Engineer: The target is an HTH gntR-type domain-containing protein, with this sequence: MVRVDPNSSVPPFEQVRTAYAERINDGTLPVGAKLPTVRKLAEDLGIAPNTVAKAYRELEEAGLIETRGRAGTFVSAVGDESRERARQAAADYAALTRKLGLGRDEAKAIVDAALG

The starting design is an 85-residue minibinder: MSKYSKLTKKERRELVKYFLENGKFEKIENLAKKLGLKDPEAIKFYLKIAVDDEEEFEEVVEDLAEEYGEENIDEFFEMLEKEAN

Predicted structure:
Amino acid sequence: MVRVDPNSSVPPFEQVRTAYAERINDGTLPVGAKLPTVRKLAEDLGIAPNTVAKAYRELEEAGLIETRGRAGTFVSAVGDESRERARQAAADYAALTRKLGLGRDEAKAIVDAALG
Amino acid sequence: MSKYSKLTKKERRELVKYFLENGKFEKIENLAKKLGLKDPEAIKFYLKIAVDDEEEFEEVVEDLAEEYGEENIDEFFEMLEKEAN
Repeated sequence: MVRVDPNSSVPPFEQVRTAYAERINDGTLPVGAKLPTVRKLAEDLGIAPNTVAKAYRELEEAGLIETRGRAGTFVSAVGDESRERARQAAADYAALTRKLGLGRDEAKAIVDAALG
Repeated sequence: MSKYSKLTKKERRELVKYFLENGKFEKIENLAKKLGLKDPEAIKFYLKIAVDDEEEFEEVVEDLAEEYGEENIDEFFEMLEKEAN
């Protein structure tokens, strides 16, 4: 359960954002897990609803959560899956460059050119 | 009485929904900034997540009025309506 320390120098919204980001990134909150509603979490933590909304907006902007209208707010499959696919593609590219004998600088230049 | 700019609950929700559906939702954030409301991007987000449910949307409006003051929320909806026309 996410907690807020009212005596911390860290603002409450940042404590909420960080706590969820950590749980999402370490897998404690798996892809597709449902987050509490803004109102419910605000009540549980004793903070203003807009403070929770600020935290959730920042998590969404980072690609960690997504809203699904009336269904609620969920850990994003797109953000997590996209990063994993990107990491795998980079690993595959690195393996290819080694097979072709490309140096690191040339391999990076090829990627830079492809990114535009 | 000007509690939330002489709009019904349904009209306030439909007004916000209009900005969302017409690709103008950033104007909601800009309006909140113009009024000096703290955390305008959070206000936009909170309205967005509730816009599809009439009861939840009105609860969000009341939460914002409690946090920012009824006068500010009245002005917000007045300006939003002007921007839609």

How does it sit on the target?

Analyst: All structures and outcomes here come from computation, and none is a measurement. The binder's third helix supplies most of the contact. Its F45 lies against target A53, Y56, R57, E60 and T67, its Y46 against target V38, P49 and A53, and its I49 against target V38 and T67. Salt bridges surround this patch, joining binder D39, E41 and K48 to target K54, R57 and E60, respectively. From the fourth helix, binder E59 and D63 pair with target R39, and binder Y68 hydrogen-bonds to target N50.

Engineer: What does A42→M do in the binder's third helix?

Analyst: The modelled interface deteriorates sharply. Alanine rests against target K54, whereas the methionine variant cannot be placed reliably on the target. There is probably too little room for a long side chain.

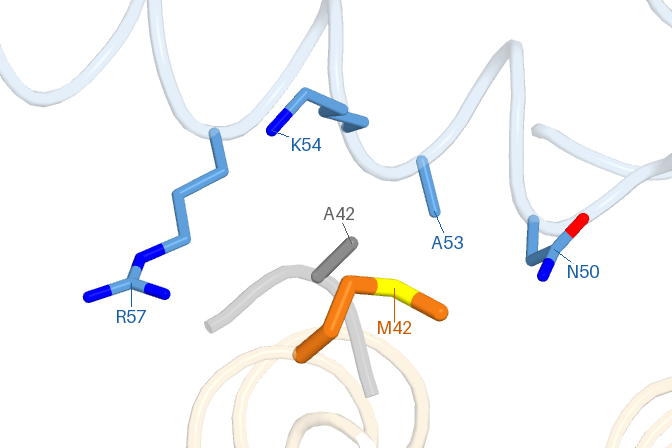
A42→M is shown with target N50, A53, K54 and R57, with the old side chain gray, the new one orange and target residues blue. These views use one predicted model apiece and draw its polar contacts as dashes; the text counts only contacts that most of the models share.

Engineer: And R12→M, in the first helix?

Analyst: Predicted affinity is essentially unchanged. Neither side chain keeps contact with the target. Binder A42 gains packing against target A53, and binder Y68 against target N50, but the starting design remains the incumbent.

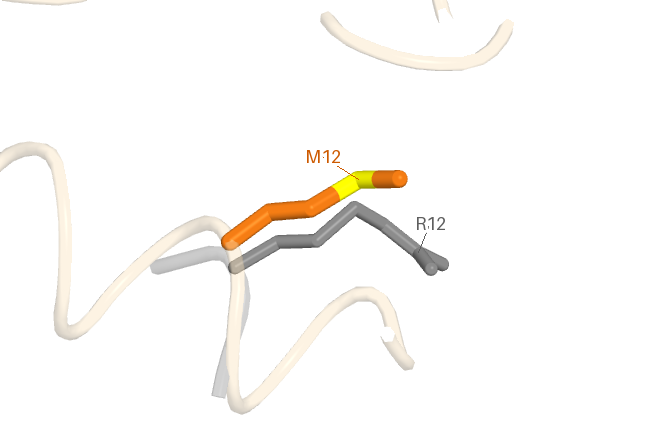
R12→M is shown, with no target residue near enough to draw.

Engineer: How does K44→E fare in the third helix?

Analyst: It outperforms the start in silico and becomes the incumbent. Lysine has no lasting target contact, while glutamate just grazes target R57, and binder A42 now also meets target A53. Reversing the charge near an arginine plausibly helps, even without a salt bridge.

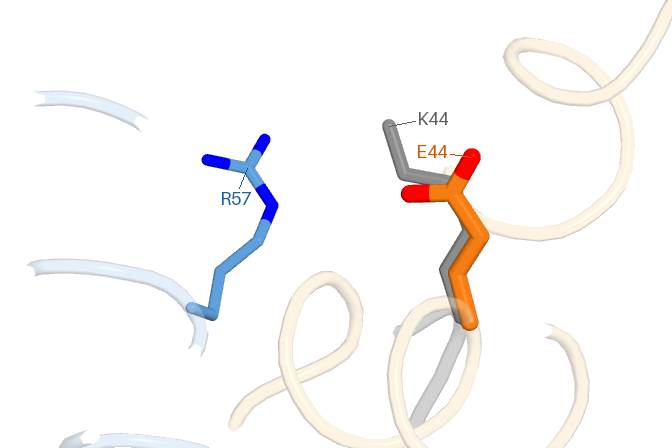
K44→E is shown with target R57.

Engineer: Building on that, what about L64→R in the fourth helix?

Analyst: It is predicted to impair binding severely. Leucine only brushes target N50, yet with arginine no dependable binding arrangement emerges. The leucine may support the binder's own packing, which a charged group could disturb.

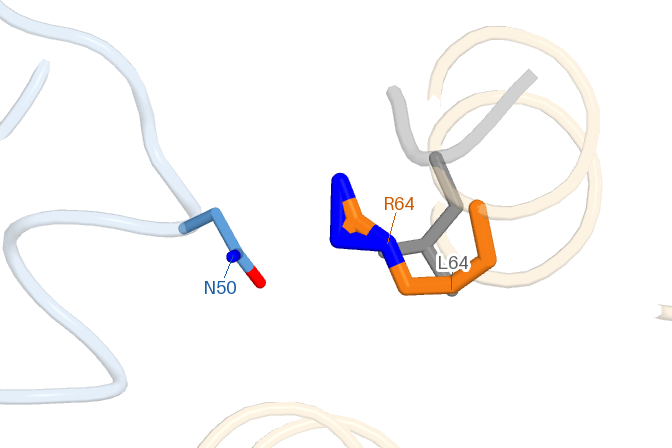
L64→R is shown with target N50.

Engineer: What happens with I49→W in the third helix?

Analyst: Predicted affinity decreases. Isoleucine fits against target V38 and T67, while tryptophan keeps V38 but trades T67 for T37. Binder F45 loses target T67 too. The bulky ring seems to unsettle this patch, and a new salt bridge from binder E56 to target R39 does not compensate.

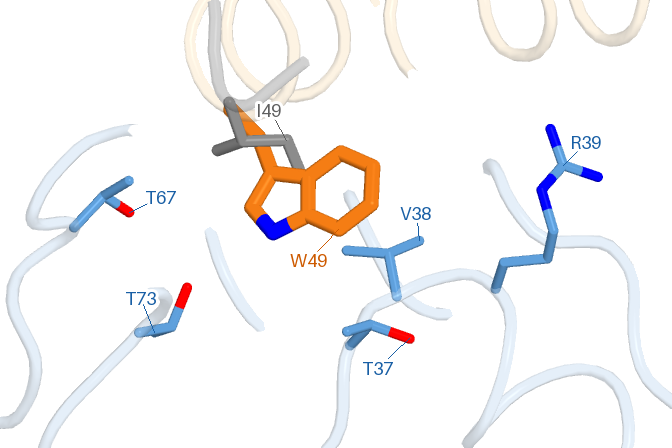
I49→W is shown with target T37, V38, R39, T67 and T73.

Engineer: And next door, K48→R?

Analyst: The modelled interface improves greatly, and this variant takes over as incumbent. Both residues form a salt bridge with target E60. Arginine also approaches the like-charged target R57, so the contacts alone do not explain the gain. Its broad guanidinium group may pair with the glutamate in a better geometry.

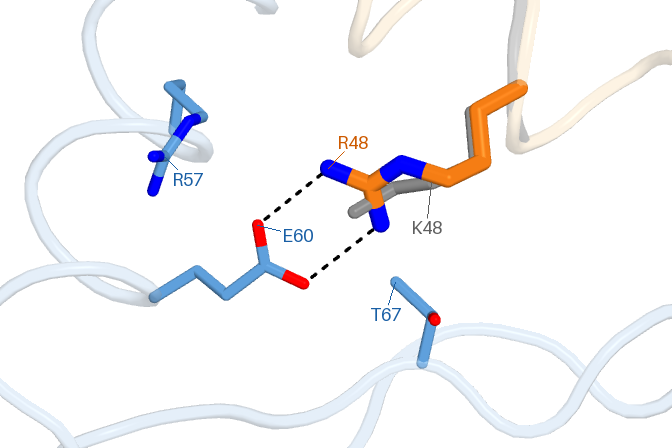
K48→R is shown with target R57, E60 and T67.

Engineer: What comes of I43→L, in the same helix?

Analyst: It performs about the same in silico and is not kept. Either isomer only skims target N50, and added packing between binder E67 and that asparagine brings no evident benefit.

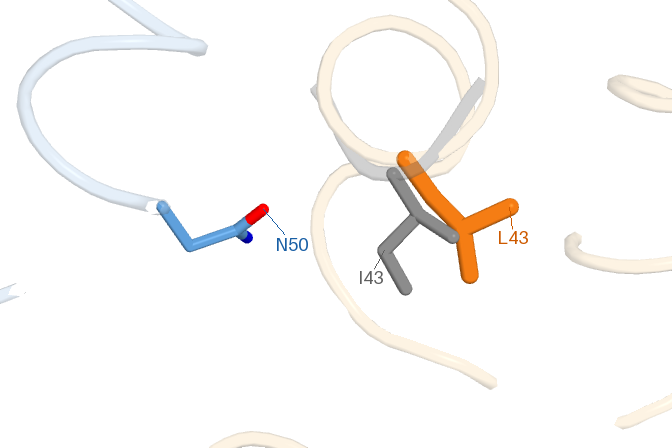
I43→L is shown with target N50.

Engineer: How about D39→M, in the loop before that helix?

Analyst: Predicted affinity decreases steeply. Aspartate lies against target K54 and forms a salt bridge with it. Methionine gives up both interactions and touches target N50 instead, apparently a poor exchange for a charge pair.

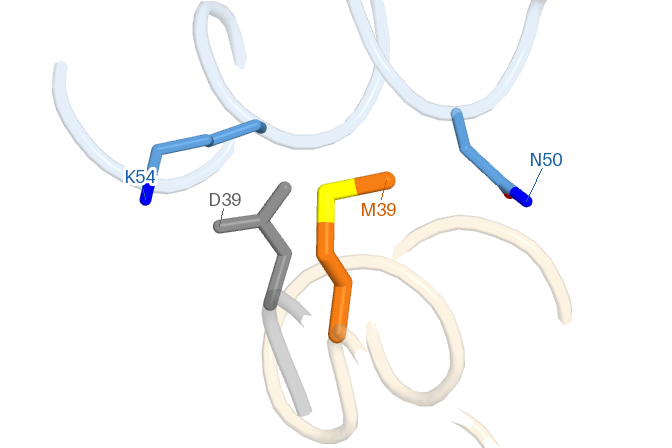
D39→M is shown with target N50 and K54.

Engineer: And D39→Q?

Analyst: This underperforms the incumbent in silico, though by less than methionine. Glutamine stays against target K54 but, being neutral, loses the salt bridge. Together the two variants suggest that both the contact and the negative charge matter.

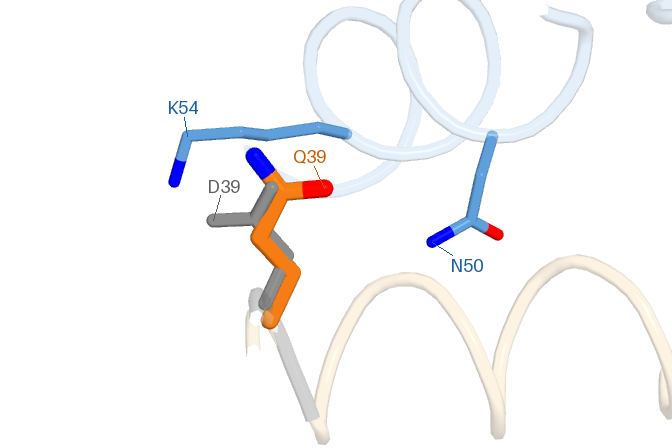
D39→Q is shown with target N50 and K54.

Engineer: Back in the third helix, what does F45→R do?

Analyst: The modelled interface deteriorates drastically. Phenylalanine spans target A53, Y56, R57, E60 and T67, and with arginine the binder's placement becomes uncertain. A flexible, charged chain presumably cannot replace an aromatic ring on this surface.

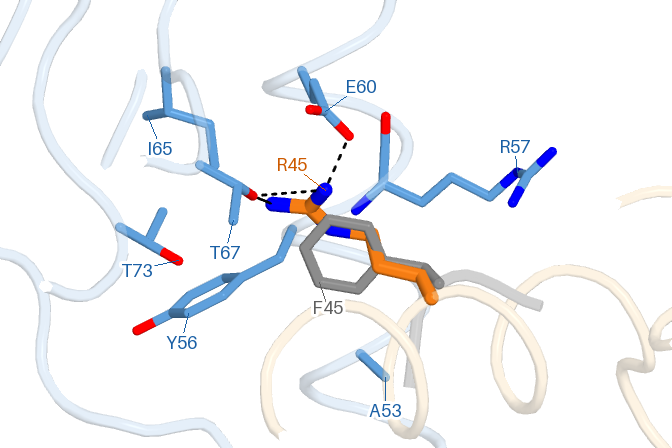
F45→R is shown with target A53, Y56, R57, E60, I65, T67 and T73.

Engineer: What about F25→K, in the second helix?

Analyst: It is predicted to improve binding and is carried forward. Phenylalanine has no persistent target contact, while lysine comes near target R57. Like charges would ordinarily repel, so the contacts leave this gain unexplained.

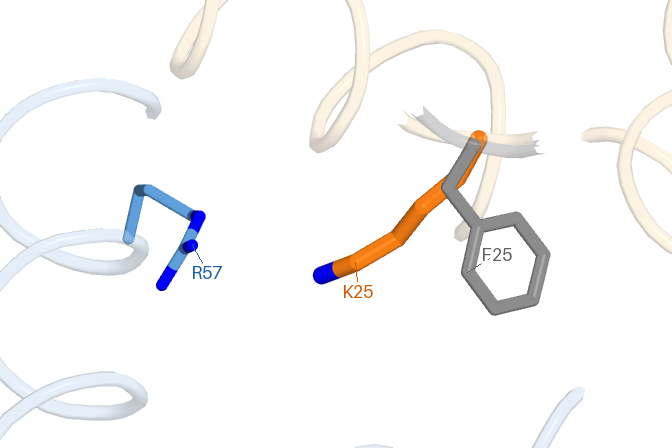
F25→K is shown with target R57.

Engineer: How does R48→W compare with that incumbent?

Analyst: It underperforms by a wide margin in silico. Tryptophan leans on target T67 but cannot keep arginine's salt bridge to target E60, and binder F45 loses its contact with that glutamate as well. Added bulk appears to be no substitute for positive charge here.

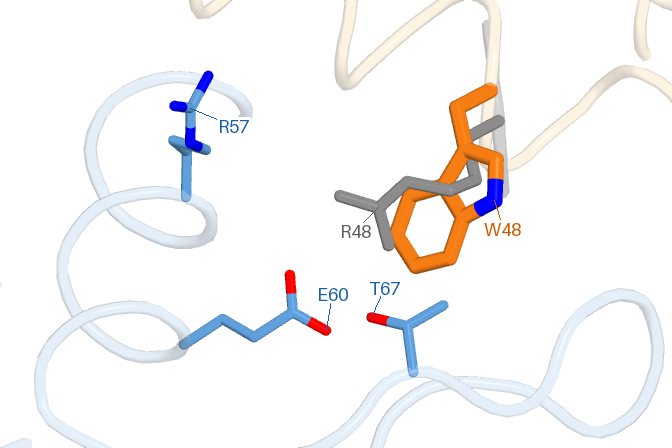
R48→W is shown with target R57, E60 and T67.

Engineer: And L31→F, in the second helix?

Analyst: The modelled interface is about as good as before, so leucine stays. Neither residue steadily engages the target, which fits a neutral hydrophobic swap away from the binding face.

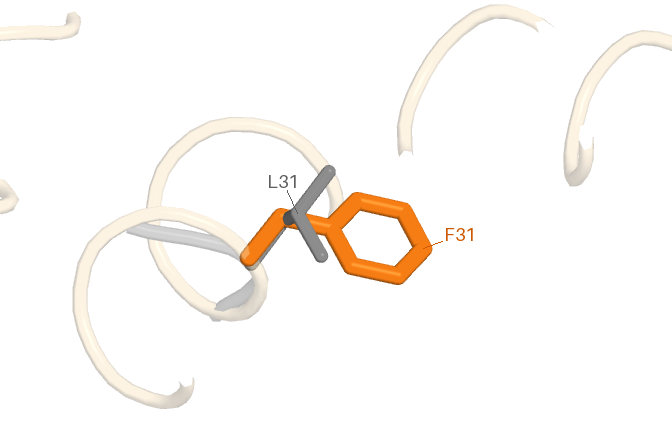
L31→F is shown, with no target residue close enough to appear.

Engineer: What does R48→K do in this background?

Analyst: Predicted affinity decreases, and arginine is retained. Lysine still bridges to target E60 and avoids the close approach to target R57, against which binder E41 now packs. As in the earlier comparison, the shape of the charged group seems to matter beyond simply having a bridge.

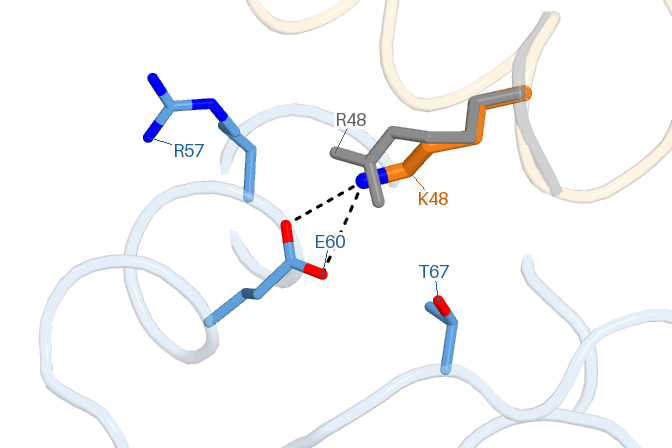
R48→K is shown with target R57, E60 and T67.

Engineer: How does D63→Y fare in the fourth helix?

Analyst: It roughly ties with the incumbent in silico and is not adopted. Tyrosine keeps the contact with target P49 and replaces the salt bridge to target R39 with packing on target N50 and a hydrogen bond to its backbone. Binder E59 and Y68 lose packing against target R39 and N50, respectively. Meanwhile target R57 gains a salt bridge from binder E29 and contact with binder E41, which also nears the like-charged target E58. The gains and losses may cancel.

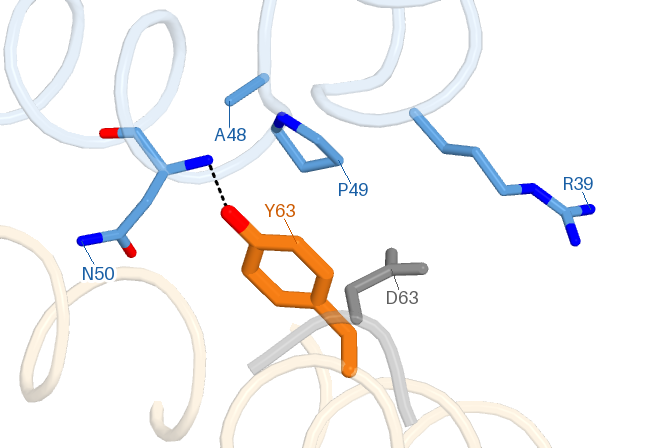
D63→Y is shown with target R39, A48, P49 and N50.

Engineer: What about A42→D, in the third helix?

Analyst: This change is predicted to impair binding greatly. Alanine nestles against target A53 and K54. Aspartate leaves A53 and forms salt bridges with target K54 and R57. Other contacts appear, including a hydrogen bond from binder R48 to target T67, but binder D39 stops packing against target K54. Given the methionine result, the likeliest reading is a tight site where extra size costs more than new bridges return.

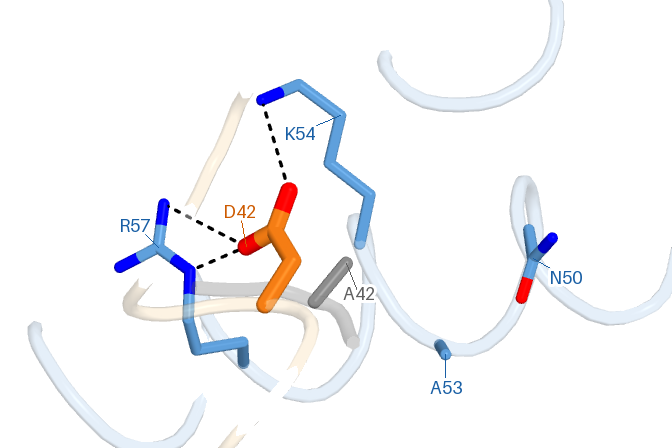
A42→D is shown with target N50, A53, K54 and R57.

Engineer: And V60→L, in the fourth helix?

Analyst: The modelled interface deteriorates markedly. Neither residue holds a contact with the target, but binder D63 loses its packing against target P49. The larger leucine may shift the helix from within, though that is an inference.

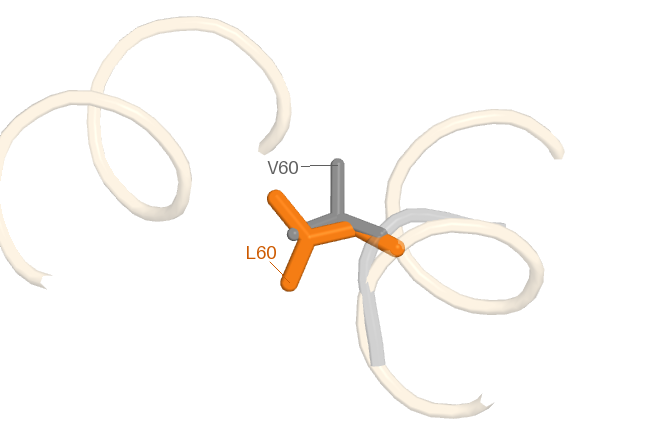
V60→L is shown, with no target residue within drawing range.

Engineer: Which design ranks highest overall?

Analyst: The variant carrying F25→K + K44→E + K48→R, which far outperforms the start in silico and has a confidently predicted interface. Its sequence is: MSKYSKLTKKERRELVKYFLENGKKEKIENLAKKLGLKDPEAIEFYLRIAVDDEEEFEEVVEDLAEEYGEENIDEFFEMLEKEAN

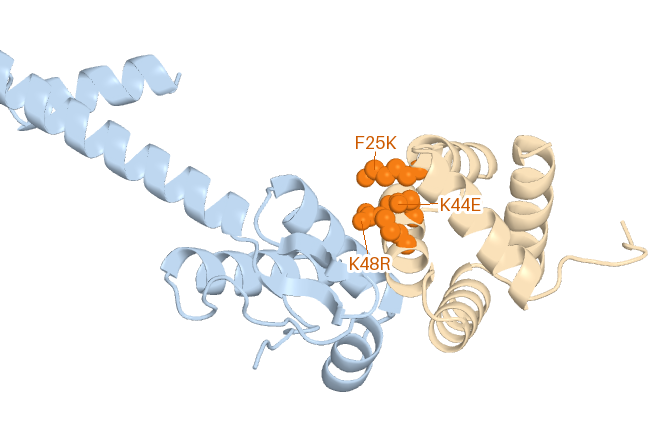
The whole final complex is shown with the target pale blue, the binder pale orange and the side chains that differ from the start as orange spheres.

Engineer: So what does this target want from a binder?

Analyst: The predictions favor a helix with a hydrophobic center. Binder F45 provides an aromatic ring for the surface around target A53 and Y56, binder Y46 and I49 cover target V38, and a small alanine at binder position 42 fits beside target A53 and K54.

Around that center they favor matched charges: aspartate at binder position 39 for target K54, arginine over lysine at 48 for target E60, and glutamate over lysine at 44, near target R57. Binder E59 and D63 pair with target R39, although position 63 also tolerates tyrosine. Binder D52 and Y68 meet target R70 and N50, but like binder Y46 and E59 they are not varied here. Lysine at binder position 25 is favored for no clear reason.

The predictions argue against larger side chains at binder positions 42, 49 and 60, arginine at 45 or 64, and removing the charge at 39 or 48.